# Side-chain swaps in a nanobody against a helix-turn-helix protein

The target was a helix-turn-helix domain-containing protein from Nostocales.

Target sequence: MKLNSLGYSARPTLDNYSCQEIAQVLQLNFSTVTRWVKRGWLKATRRSARHYQIRRWHLKQFFENPPQSIKKRIAALDTEAINYLLGRKA

Starting nanobody, numbered sequentially along the chain: QVQLVESGGGLVRTGGSLRLSCAASGSIFFDLFLKWYRQAPGLQREWIATIWADGDIAYASSVEGRFTGSRENEETVYLYLNNLEPEDTAVYYCEVFSYDGSETYWGQGTQVTVSS

Backbone model:
């Protein structure tokens, strides 16, 4: 089992995240991640007024081809944190 | 298993240029990207550039306009360092995702030293 710098273990087969979980792992402000969702860049399902559910597959697509305006920010993110979110190893 | 080797470092005068390379013993498959970093003694590792699988590249502001990345083929990428300054002195590393996306790999680094 591999932990990232935030102490999270490898994920089981469930592959949904909240904006807060994504922000915490990537060491970003919560508002940054919610902005990606609200701009339509990161696809998400709204579960309540304050809660989005983001499937890992959509997060992968977002990282594979981010909008040009944030490409440098995405490029600088910690690779181990991204691998933690997108990796499939248990 | 991917094994990464950086090369091309050396001693160069201020204003000089070098070409660094990152070569893998097998095909480099980045699901997302390959990154260049550097680390000077006593400092934290600094992100320099990211090369996406489609060939797009993003640079840190500290090197933008002076450094140029390129992908030669599936096994080799380059980083061209131009207009070097003493502050660019560091060990330069490349990093790539594992083929299955579970781990990342780092090379041993190549030393760049820029003299006055």
């Amino acid at each position: 089992m591999k932990l990232n710098s935030l102490g999270y273990s490898a994920r089981p087969t469930l592959d949904n995240y909240s904006c807060q979980e994504i922000a915490q792992v990537l060491q970003l402000n919560f508002s940054t991640v919610t902005r990606w969702v609200k701009r339509g860049w990161l696809k998400a399902t709204r579960r309540s007024a304050r809660h989005y559910q983001i499937r890992r597959w959509h997060l992968k697509q977002f990282f594979e081809n981010p909008p040009q305006s944030i490409k440098k920010r995405i490029a600088a993110l910690d690779t181990e944190a991204i691998n933690y979110l997108l990796g499939r190893k248990a | 298993q991917v094994q990464l080797v950086e090369s091309g470092g050396g001693l160069v005068r201020t204003g000089g240029s070098l070409r660094l390379s990152c070569a893998a013993s097998g095909s480099i498959f980045f699901d997302l990207f390959l990154k260049w970093y550097r680390q000077a003694p006593g400092l934290q590792r600094e992100w320099i550039a990211t090369i996406w699988a489609d060939g797009d590249i993003a640079y840190a502001s500290s090197v933008e306009g002076r450094f140029t990345g390129s992908r030669e083929n599936e096994e080799t990428v380059y980083l061209y360092l131009n207009n070097l300054e003493p502050e660019d002195t560091a060990v330069y590393y490349c990093e790539v995702f594992s083929y299955d996306g579970s781990e990342t790999y780092w090379g041993q680094g190549t030393q760049v030293t820029v003299s006055s």

All structures and outcomes here were predicted by computer, and none was measured in a laboratory.

## Phenylalanine 33 to aspartate and tyrosine 59 to methionine

The binder's Phe33, in CDR1, rested against target Ile82, while Tyr59 in CDR2 hydrogen-bonded through its backbone to target Lys72. Swapping both greatly reduced predicted binding, and the starting design remained the current lead. The variant could not be placed reliably on the target. A charge beside isoleucine was probably costly, although neither swap was tested alone.

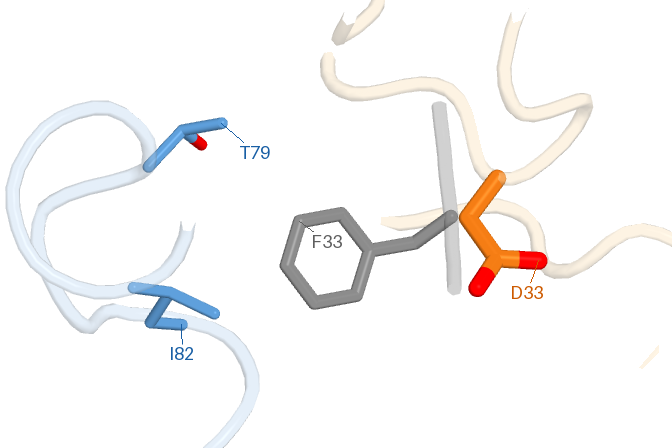
Phenylalanine 33 to aspartate, overlaid on the earlier pose near target Thr79 and Ile82, with the old side chain gray, the new one orange and target residues blue. Throughout, dashed lines are the polar contacts of just the one model drawn; the text counts only contacts that most of the models share.

## Aspartate 100 to leucine

Asp100, in the binder's CDR3, had no lasting contact with the target. Leucine there improved predicted binding greatly, and this design became the current lead.

Leu100 found no steady partner either. Elsewhere, binder Trp52 gained contact with target Glu64, and binder Thr104 with target Glu80, while binder Leu32 left target Phe63 and CDR3 lost its contacts with target Lys89. Removing the charge may have changed how the loop settled, but the contacts did not explain so large a gain.

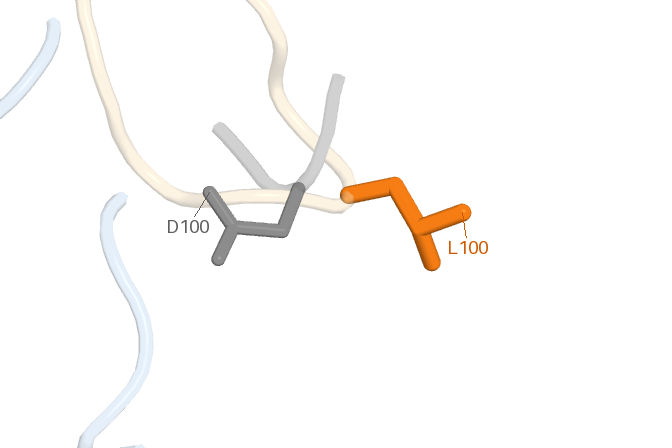
Aspartate 100 to leucine, with no target residue near enough to draw.

## Aspartate 54 to asparagine

In CDR2, binder Asp54 lacked a steady target partner. Predicted binding improved with asparagine, which joined Leu100 in the current lead. Asn54 brushed target Glu64 and Asn65, while binder Thr104 lost contact with target Glu80. A neutral amide plausibly suited the neighborhood of Glu64 better than another negative charge.

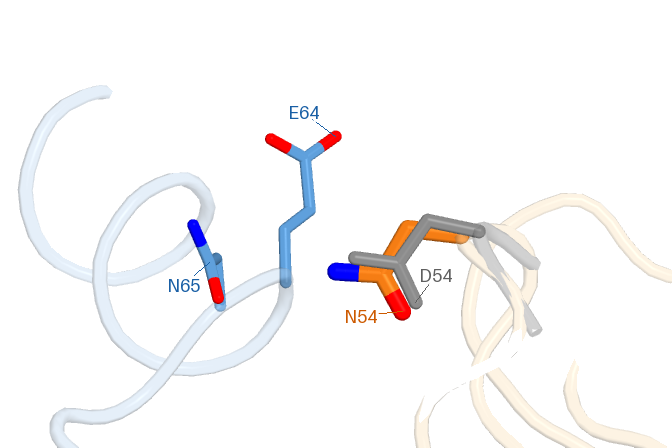
Aspartate 54 to asparagine, beside target Glu64 and Asn65.

## Tyrosine 99 to tryptophan

The binder's Tyr99, in CDR3, lay against target Lys60 and Leu86. Tryptophan left predicted binding essentially unchanged and was not kept. It touched the same residues, suggesting that either large ring could cover this patch. A salt bridge from binder Glu103 to target Lys89 returned without evident benefit.

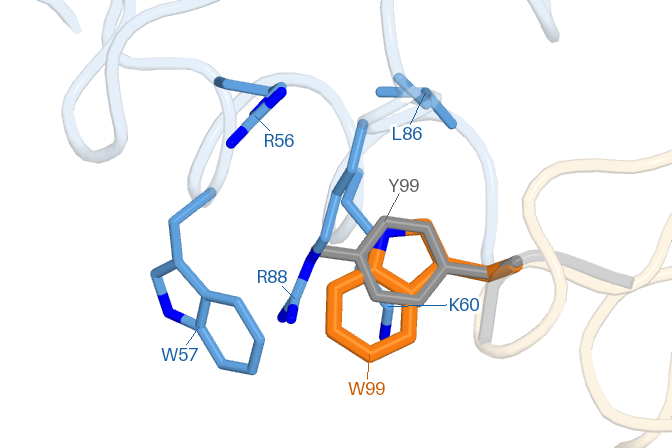
Tyrosine 99 to tryptophan, among target Arg56, Trp57, Lys60, Leu86 and Arg88.

## Threonine 50 to serine

Binder Thr50, in CDR2, touched target Ala75 and hydrogen-bonded to its backbone. With serine, predicted binding was sharply reduced, so threonine stayed. Ser50 preserved both interactions, leaving the loss unexplained by contacts. Threonine's extra methyl group may have filled space or steadied the hydroxyl.

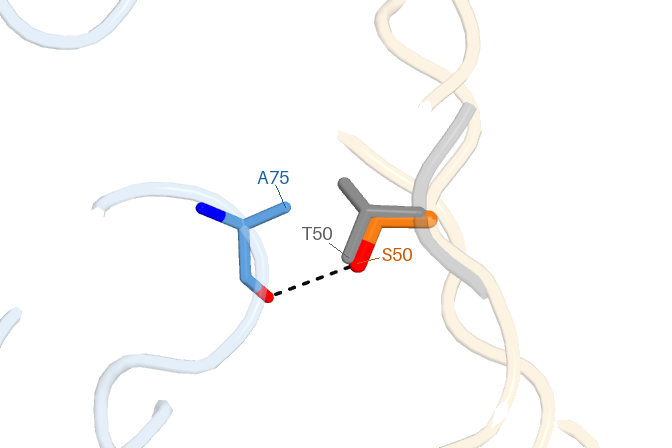
Threonine 50 to serine, next to target Ala75.

## Aspartate 56 to threonine

Asp56, in the binder's CDR2, lay against target Lys71 and formed a salt bridge with it. The threonine design showed greatly reduced predicted binding and was dropped. Thr56 only grazed the lysine, so the missing charge pair was the likely cause.

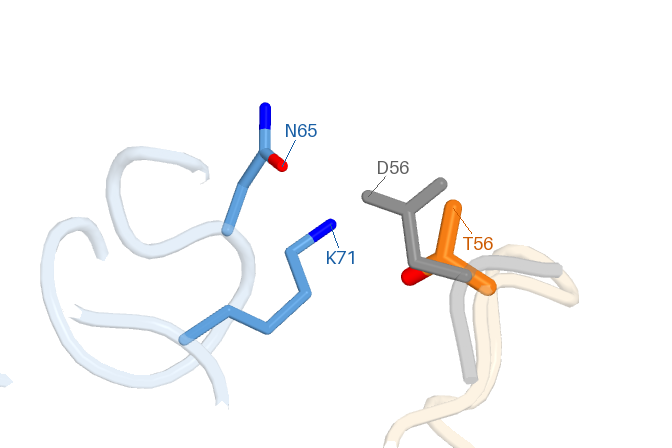
Aspartate 56 to threonine, near target Asn65 and Lys71.

## Tyrosine 99 to histidine

This design put histidine where binder Tyr99 met target Lys60 and Leu86. Predicted binding was reduced, and tyrosine was retained. His99 made only glancing contact with Lys60 and none with Leu86. Its smaller, more polar ring probably covered the patch less well than tyrosine or tryptophan.

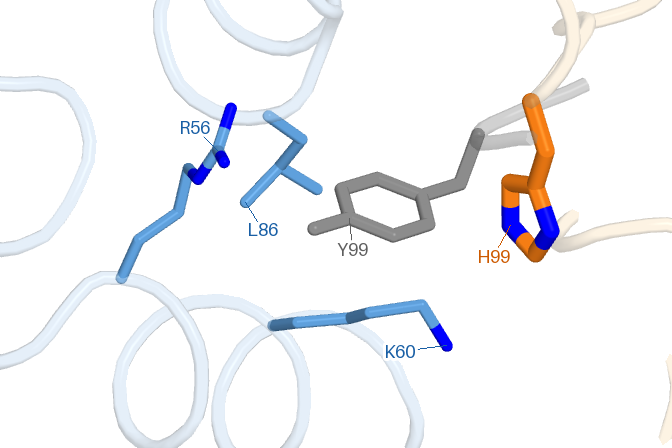
Tyrosine 99 to histidine, with target Arg56, Lys60 and Leu86.

## Leucine 32 to glycine

In CDR1, binder Leu32 leaned on target Glu64. Removing its side chain made no appreciable difference to predicted binding, and the current lead stood. Gly32 had no steady contact, while CDR3 traded some interactions for new hydrogen bonds to target Asn83 and Arg88. Either the leucine contributed little or those shifts compensated.

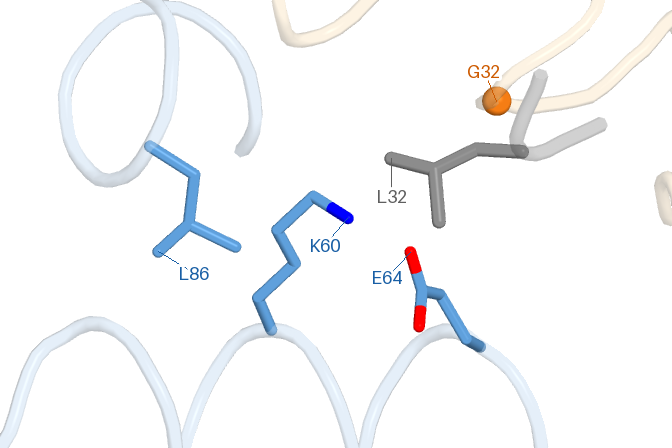
Leucine 32 to glycine, near target Lys60, Glu64 and Leu86.

## Lysine 35 to leucine and aspartate 56 to serine

The binder's Lys35, in CDR1, hydrogen-bonded to target Thr79 and the backbone of Ala75 and Leu77, while binder Asp56 paired with target Lys71. The double swap reduced predicted binding severely and was discarded. No dependable bound arrangement emerged. Leucine's side chain cannot donate hydrogen bonds and serine carries no charge, so both swaps could have contributed.

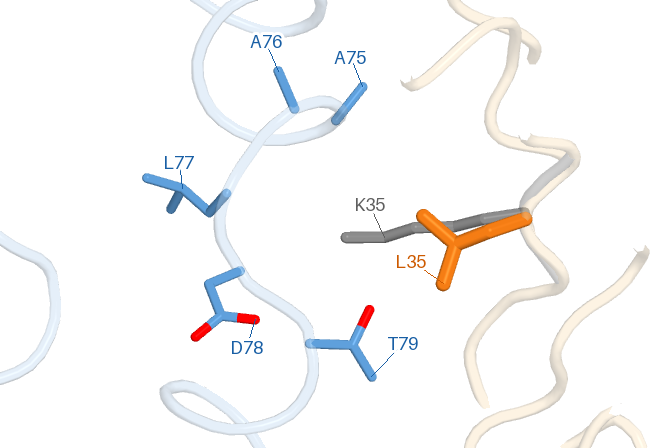
Lysine 35 to leucine, overlaid on the earlier pose beside target Ala75 through Thr79.

## Phenylalanine 97 to isoleucine and tyrosine 99 to arginine

Within CDR3, binder Phe97 covered target Thr79, Asn83 and Leu86, and binder Tyr99 touched target Lys60 and Leu86. Together the swaps reduced predicted binding, and neither was kept. Ile97 reached only Thr79 and Asn83, and Arg99 had no steady partner. Uncovering Leu86, or bringing positive charge near Lys60, may have outweighed a new salt bridge from binder Asp31 to target Arg88.

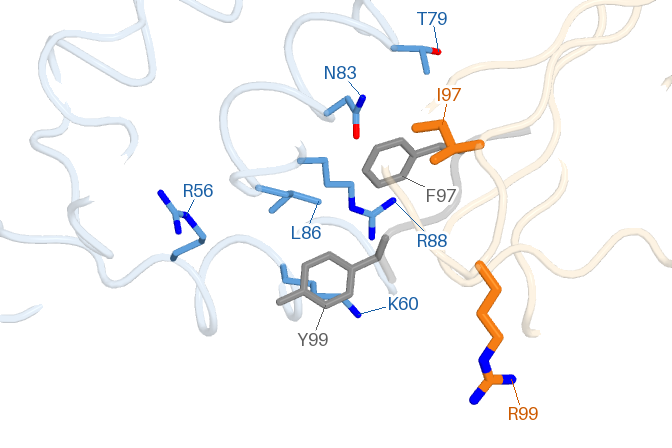
Phenylalanine 97 to isoleucine and tyrosine 99 to arginine, with target Lys60, Thr79, Asn83 and Leu86.

## Phenylalanine 97 to histidine

Here binder Phe97 alone was swapped, at its seat on target Thr79, Asn83 and Leu86. A large reduction in predicted binding ruled the design out. His97 kept the first two contacts and added a hydrogen bond to Asn83, but lost Leu86. The site seemed to favor a nonpolar side chain over an extra hydrogen bond.

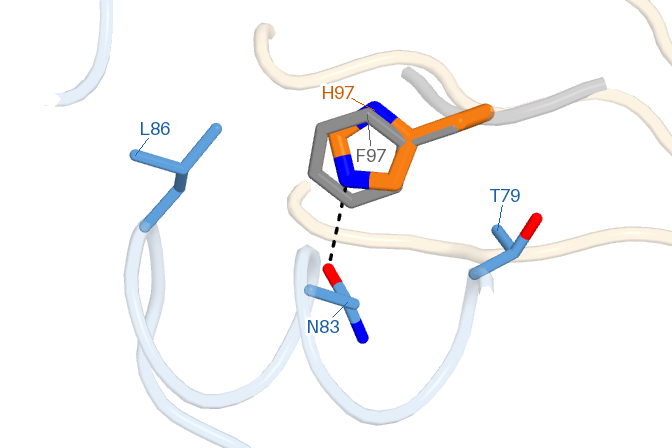
Phenylalanine 97 to histidine, beside target Thr79, Asn83 and Leu86.

## Phenylalanine 97 to leucine and glycine 101 to arginine

Binder Phe97 still touched target Thr79, Asn83 and Leu86, whereas its CDR3 neighbor Gly101 had no stable contact. This pair of swaps improved predicted binding, and both entered the current lead.

Leu97 exchanged target Leu86 for Ile82 and kept the other contacts, while Arg101 had no steady partner. Binder Asn54 and Ser102 gained hydrogen bonds to target Asn65 and Asn83, respectively, and binder Tyr99 reached target Arg88. Leucine may have fitted the helix better, but its effect could not be separated from arginine's.

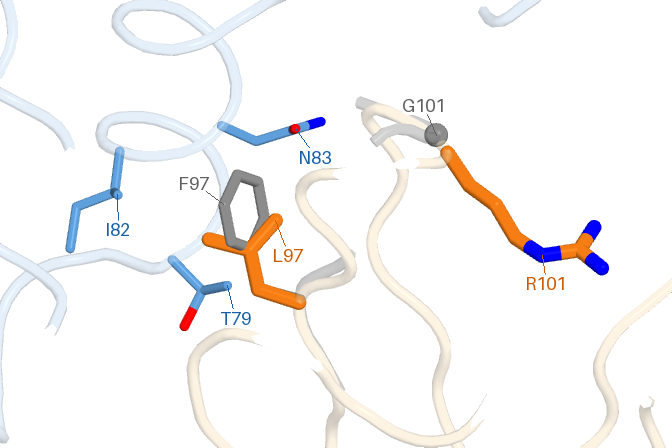
Phenylalanine 97 to leucine and glycine 101 to arginine, with the old binder overlaid on the new pose near target Thr79, Ile82 and Asn83.

## Phenylalanine 33 to tyrosine and arginine 101 to phenylalanine

In the current lead, Phe33 sat against target Thr79 and Ile82, and binder Arg101 made no lasting contact. Predicted binding fell steeply with these swaps, so both were rejected. Tyr33 kept the packing and hydrogen-bonded to Thr79, Phe101 found no partner, and binder Tyr99 lost target Arg88. The contacts offered little explanation, though burying a hydroxyl or altering CDR3 might have been costly.

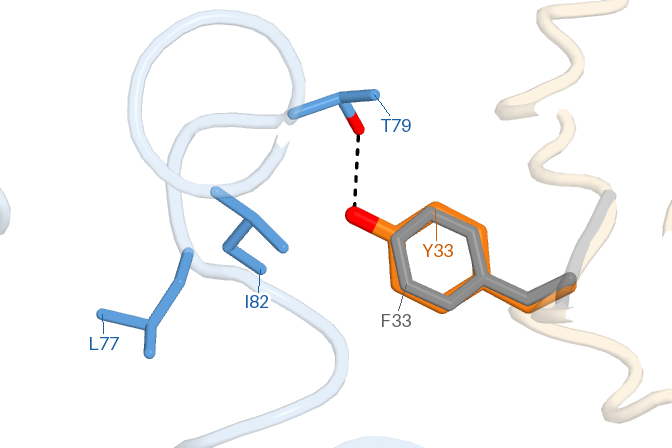
Phenylalanine 33 to tyrosine, among target Leu77, Thr79 and Ile82.

## Leucine 97 to glutamine and threonine 104 to lysine

Binder Leu97 contacted target Thr79, Ile82 and Asn83. Further along CDR3, Thr104 touched target Thr79, Glu80 and Asn83, hydrogen-bonding to Glu80. The design had much reduced predicted binding and was set aside.

Gln97 lost Ile82, and Lys104 made only a salt bridge to Glu80. Hydrogen bonds from binder Asn54, Tyr59 and Ser102 also disappeared. As with histidine, polarity at position 97 may have hurt, although the lysine could have shared responsibility.

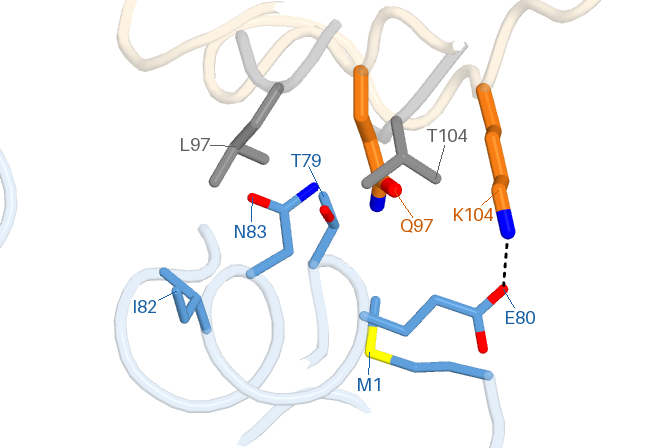
Leucine 97 to glutamine and threonine 104 to lysine, near target Thr79, Glu80, Ile82 and Asn83.

## Aspartate 56 to valine and glutamate 95 to lysine

The binder's Asp56 paired with target Lys71, and its CDR3 residue Glu95 touched and hydrogen-bonded to target Thr79. Replacing both acids reduced predicted binding drastically, leaving the current lead in place. The variant had no convincing placement. Valine could not form the salt bridge, and lysine probably disturbed the bonding around Thr79, but their separate costs were unknown.

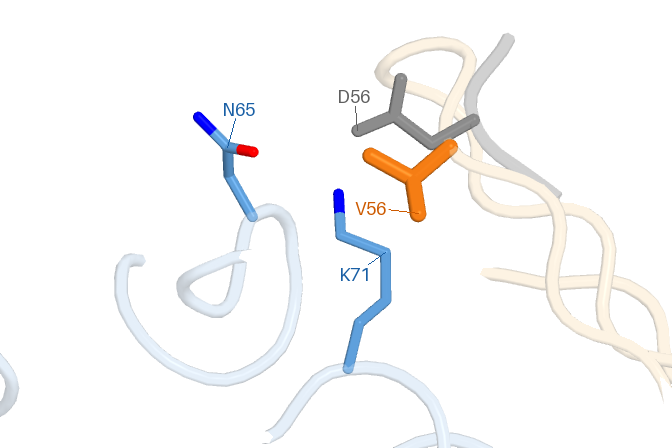
Aspartate 56 to valine, overlaid on the earlier pose near target Asn65 and Lys71.

## Serine 102 to glutamine

Binder Ser102, in CDR3, hydrogen-bonded to the backbone of target Arg88 and, through its own backbone, to target Asn83. Predicted binding held about level with glutamine, which was not adopted. Gln102 kept the Asn83 bond and lay against target Gly87 and Arg88, perhaps offsetting the lost hydrogen bond.

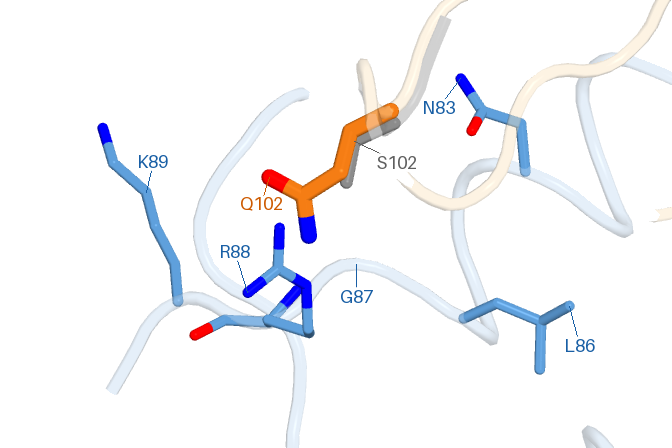
Serine 102 to glutamine, with target Asn83 and Leu86 through Lys89.

## Aspartate 56 to glutamate and tyrosine 59 to leucine

In CDR2, binder Asp56 formed its salt bridge with target Lys71, and the backbone of binder Tyr59 bonded to target Lys72. The swaps left predicted binding effectively unchanged and were not carried forward. Both interactions survived, although binder Asn54 lost its bond to target Asn65. Keeping the charge at 56 and the backbone position at 59 was apparently enough.

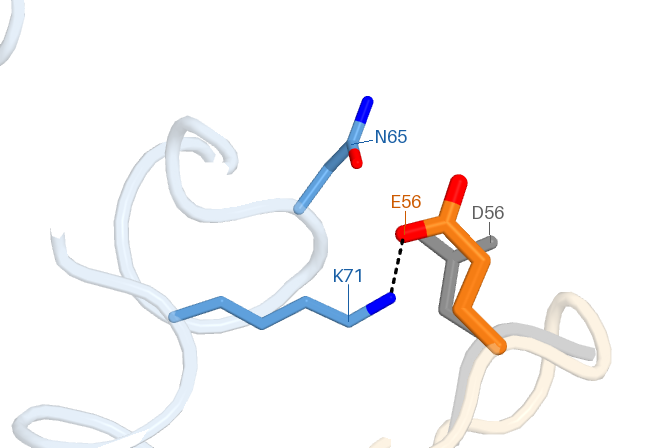
Aspartate 56 to glutamate, beside target Asn65 and Lys71.

## Threonine 104 to asparagine

Binder Thr104 rested on target Thr79, Glu80 and Asn83, with a hydrogen bond to Glu80. Asparagine gave much the same predicted binding, so threonine stayed. Asn104 touched only Thr79, suggesting that the other contacts added little.

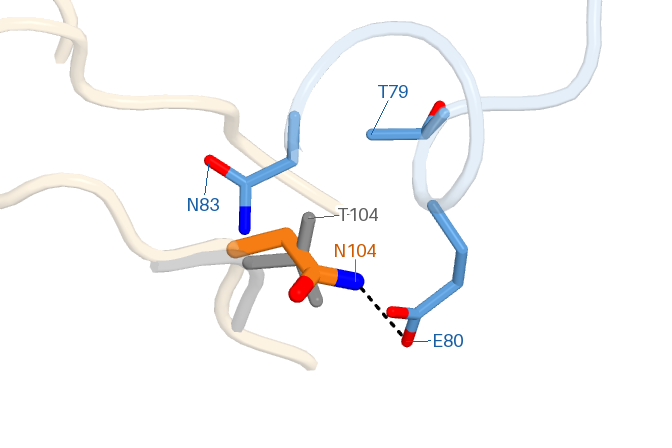
Threonine 104 to asparagine, near target Thr79, Glu80 and Asn83.

## Tryptophan 52 to serine

Trp52, in the binder's CDR2, spread across target Glu64, Pro66, Lys71 and Ala75 and hydrogen-bonded to the backbone of target Phe63. Predicted binding was greatly reduced with serine, and the swap was discarded. The complex could no longer be modelled with confidence, probably because so small a side chain could replace neither the ring's surface nor its reach.

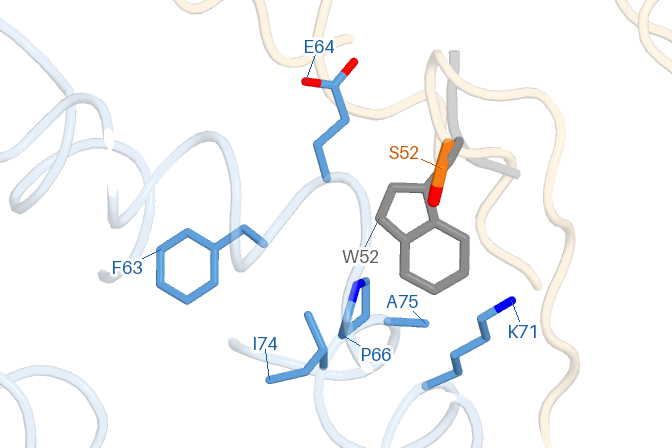
Tryptophan 52 to serine, overlaid on the earlier pose among target Phe63, Glu64, Pro66, Lys71, Ile74 and Ala75.

## The final design

The best design carried aspartate 54 to asparagine, phenylalanine 97 to leucine, aspartate 100 to leucine and glycine 101 to arginine. Its predicted binding was greatly improved over the start, and its interface was modelled confidently.

Final sequence: QVQLVESGGGLVRTGGSLRLSCAASGSIFFDLFLKWYRQAPGLQREWIATIWANGDIAYASSVEGRFTGSRENEETVYLYLNNLEPEDTAVYYCEVLSYLRSETYWGQGTQVTVSS

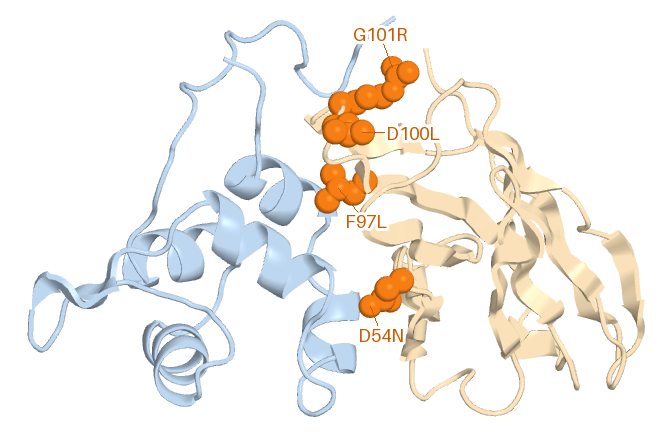
The final complex, with the target pale blue, the binder pale orange and side chains that differ from the start as orange spheres.

## What this target wants from a binder

Along target Phe63 to Ala75, the predictions favored a binder with a broad tryptophan ring at 52, threonine at 50, neutral asparagine at 54 and an acid at 56 facing target Lys71. Along target Thr79 to Leu86, they favored a nonpolar residue at binder position 97, with leucine faring best when paired with Arg101, and a large aromatic at 99. Leucine was preferred to aspartate at 100 despite making no steady contact.

The predictions also supported keeping binder Phe33 against target Ile82, and binder Lys35 and Glu95 bonded to target Thr79, though only double swaps tested these. Binder positions 32, 59, 102 and 104 each tolerated a substitution. The changes to avoid were shrinking 50 or 52, removing the acid at 56, making 97 polar and putting histidine at 99. An added hydrogen bond or salt bridge was no guarantee of improved predicted binding.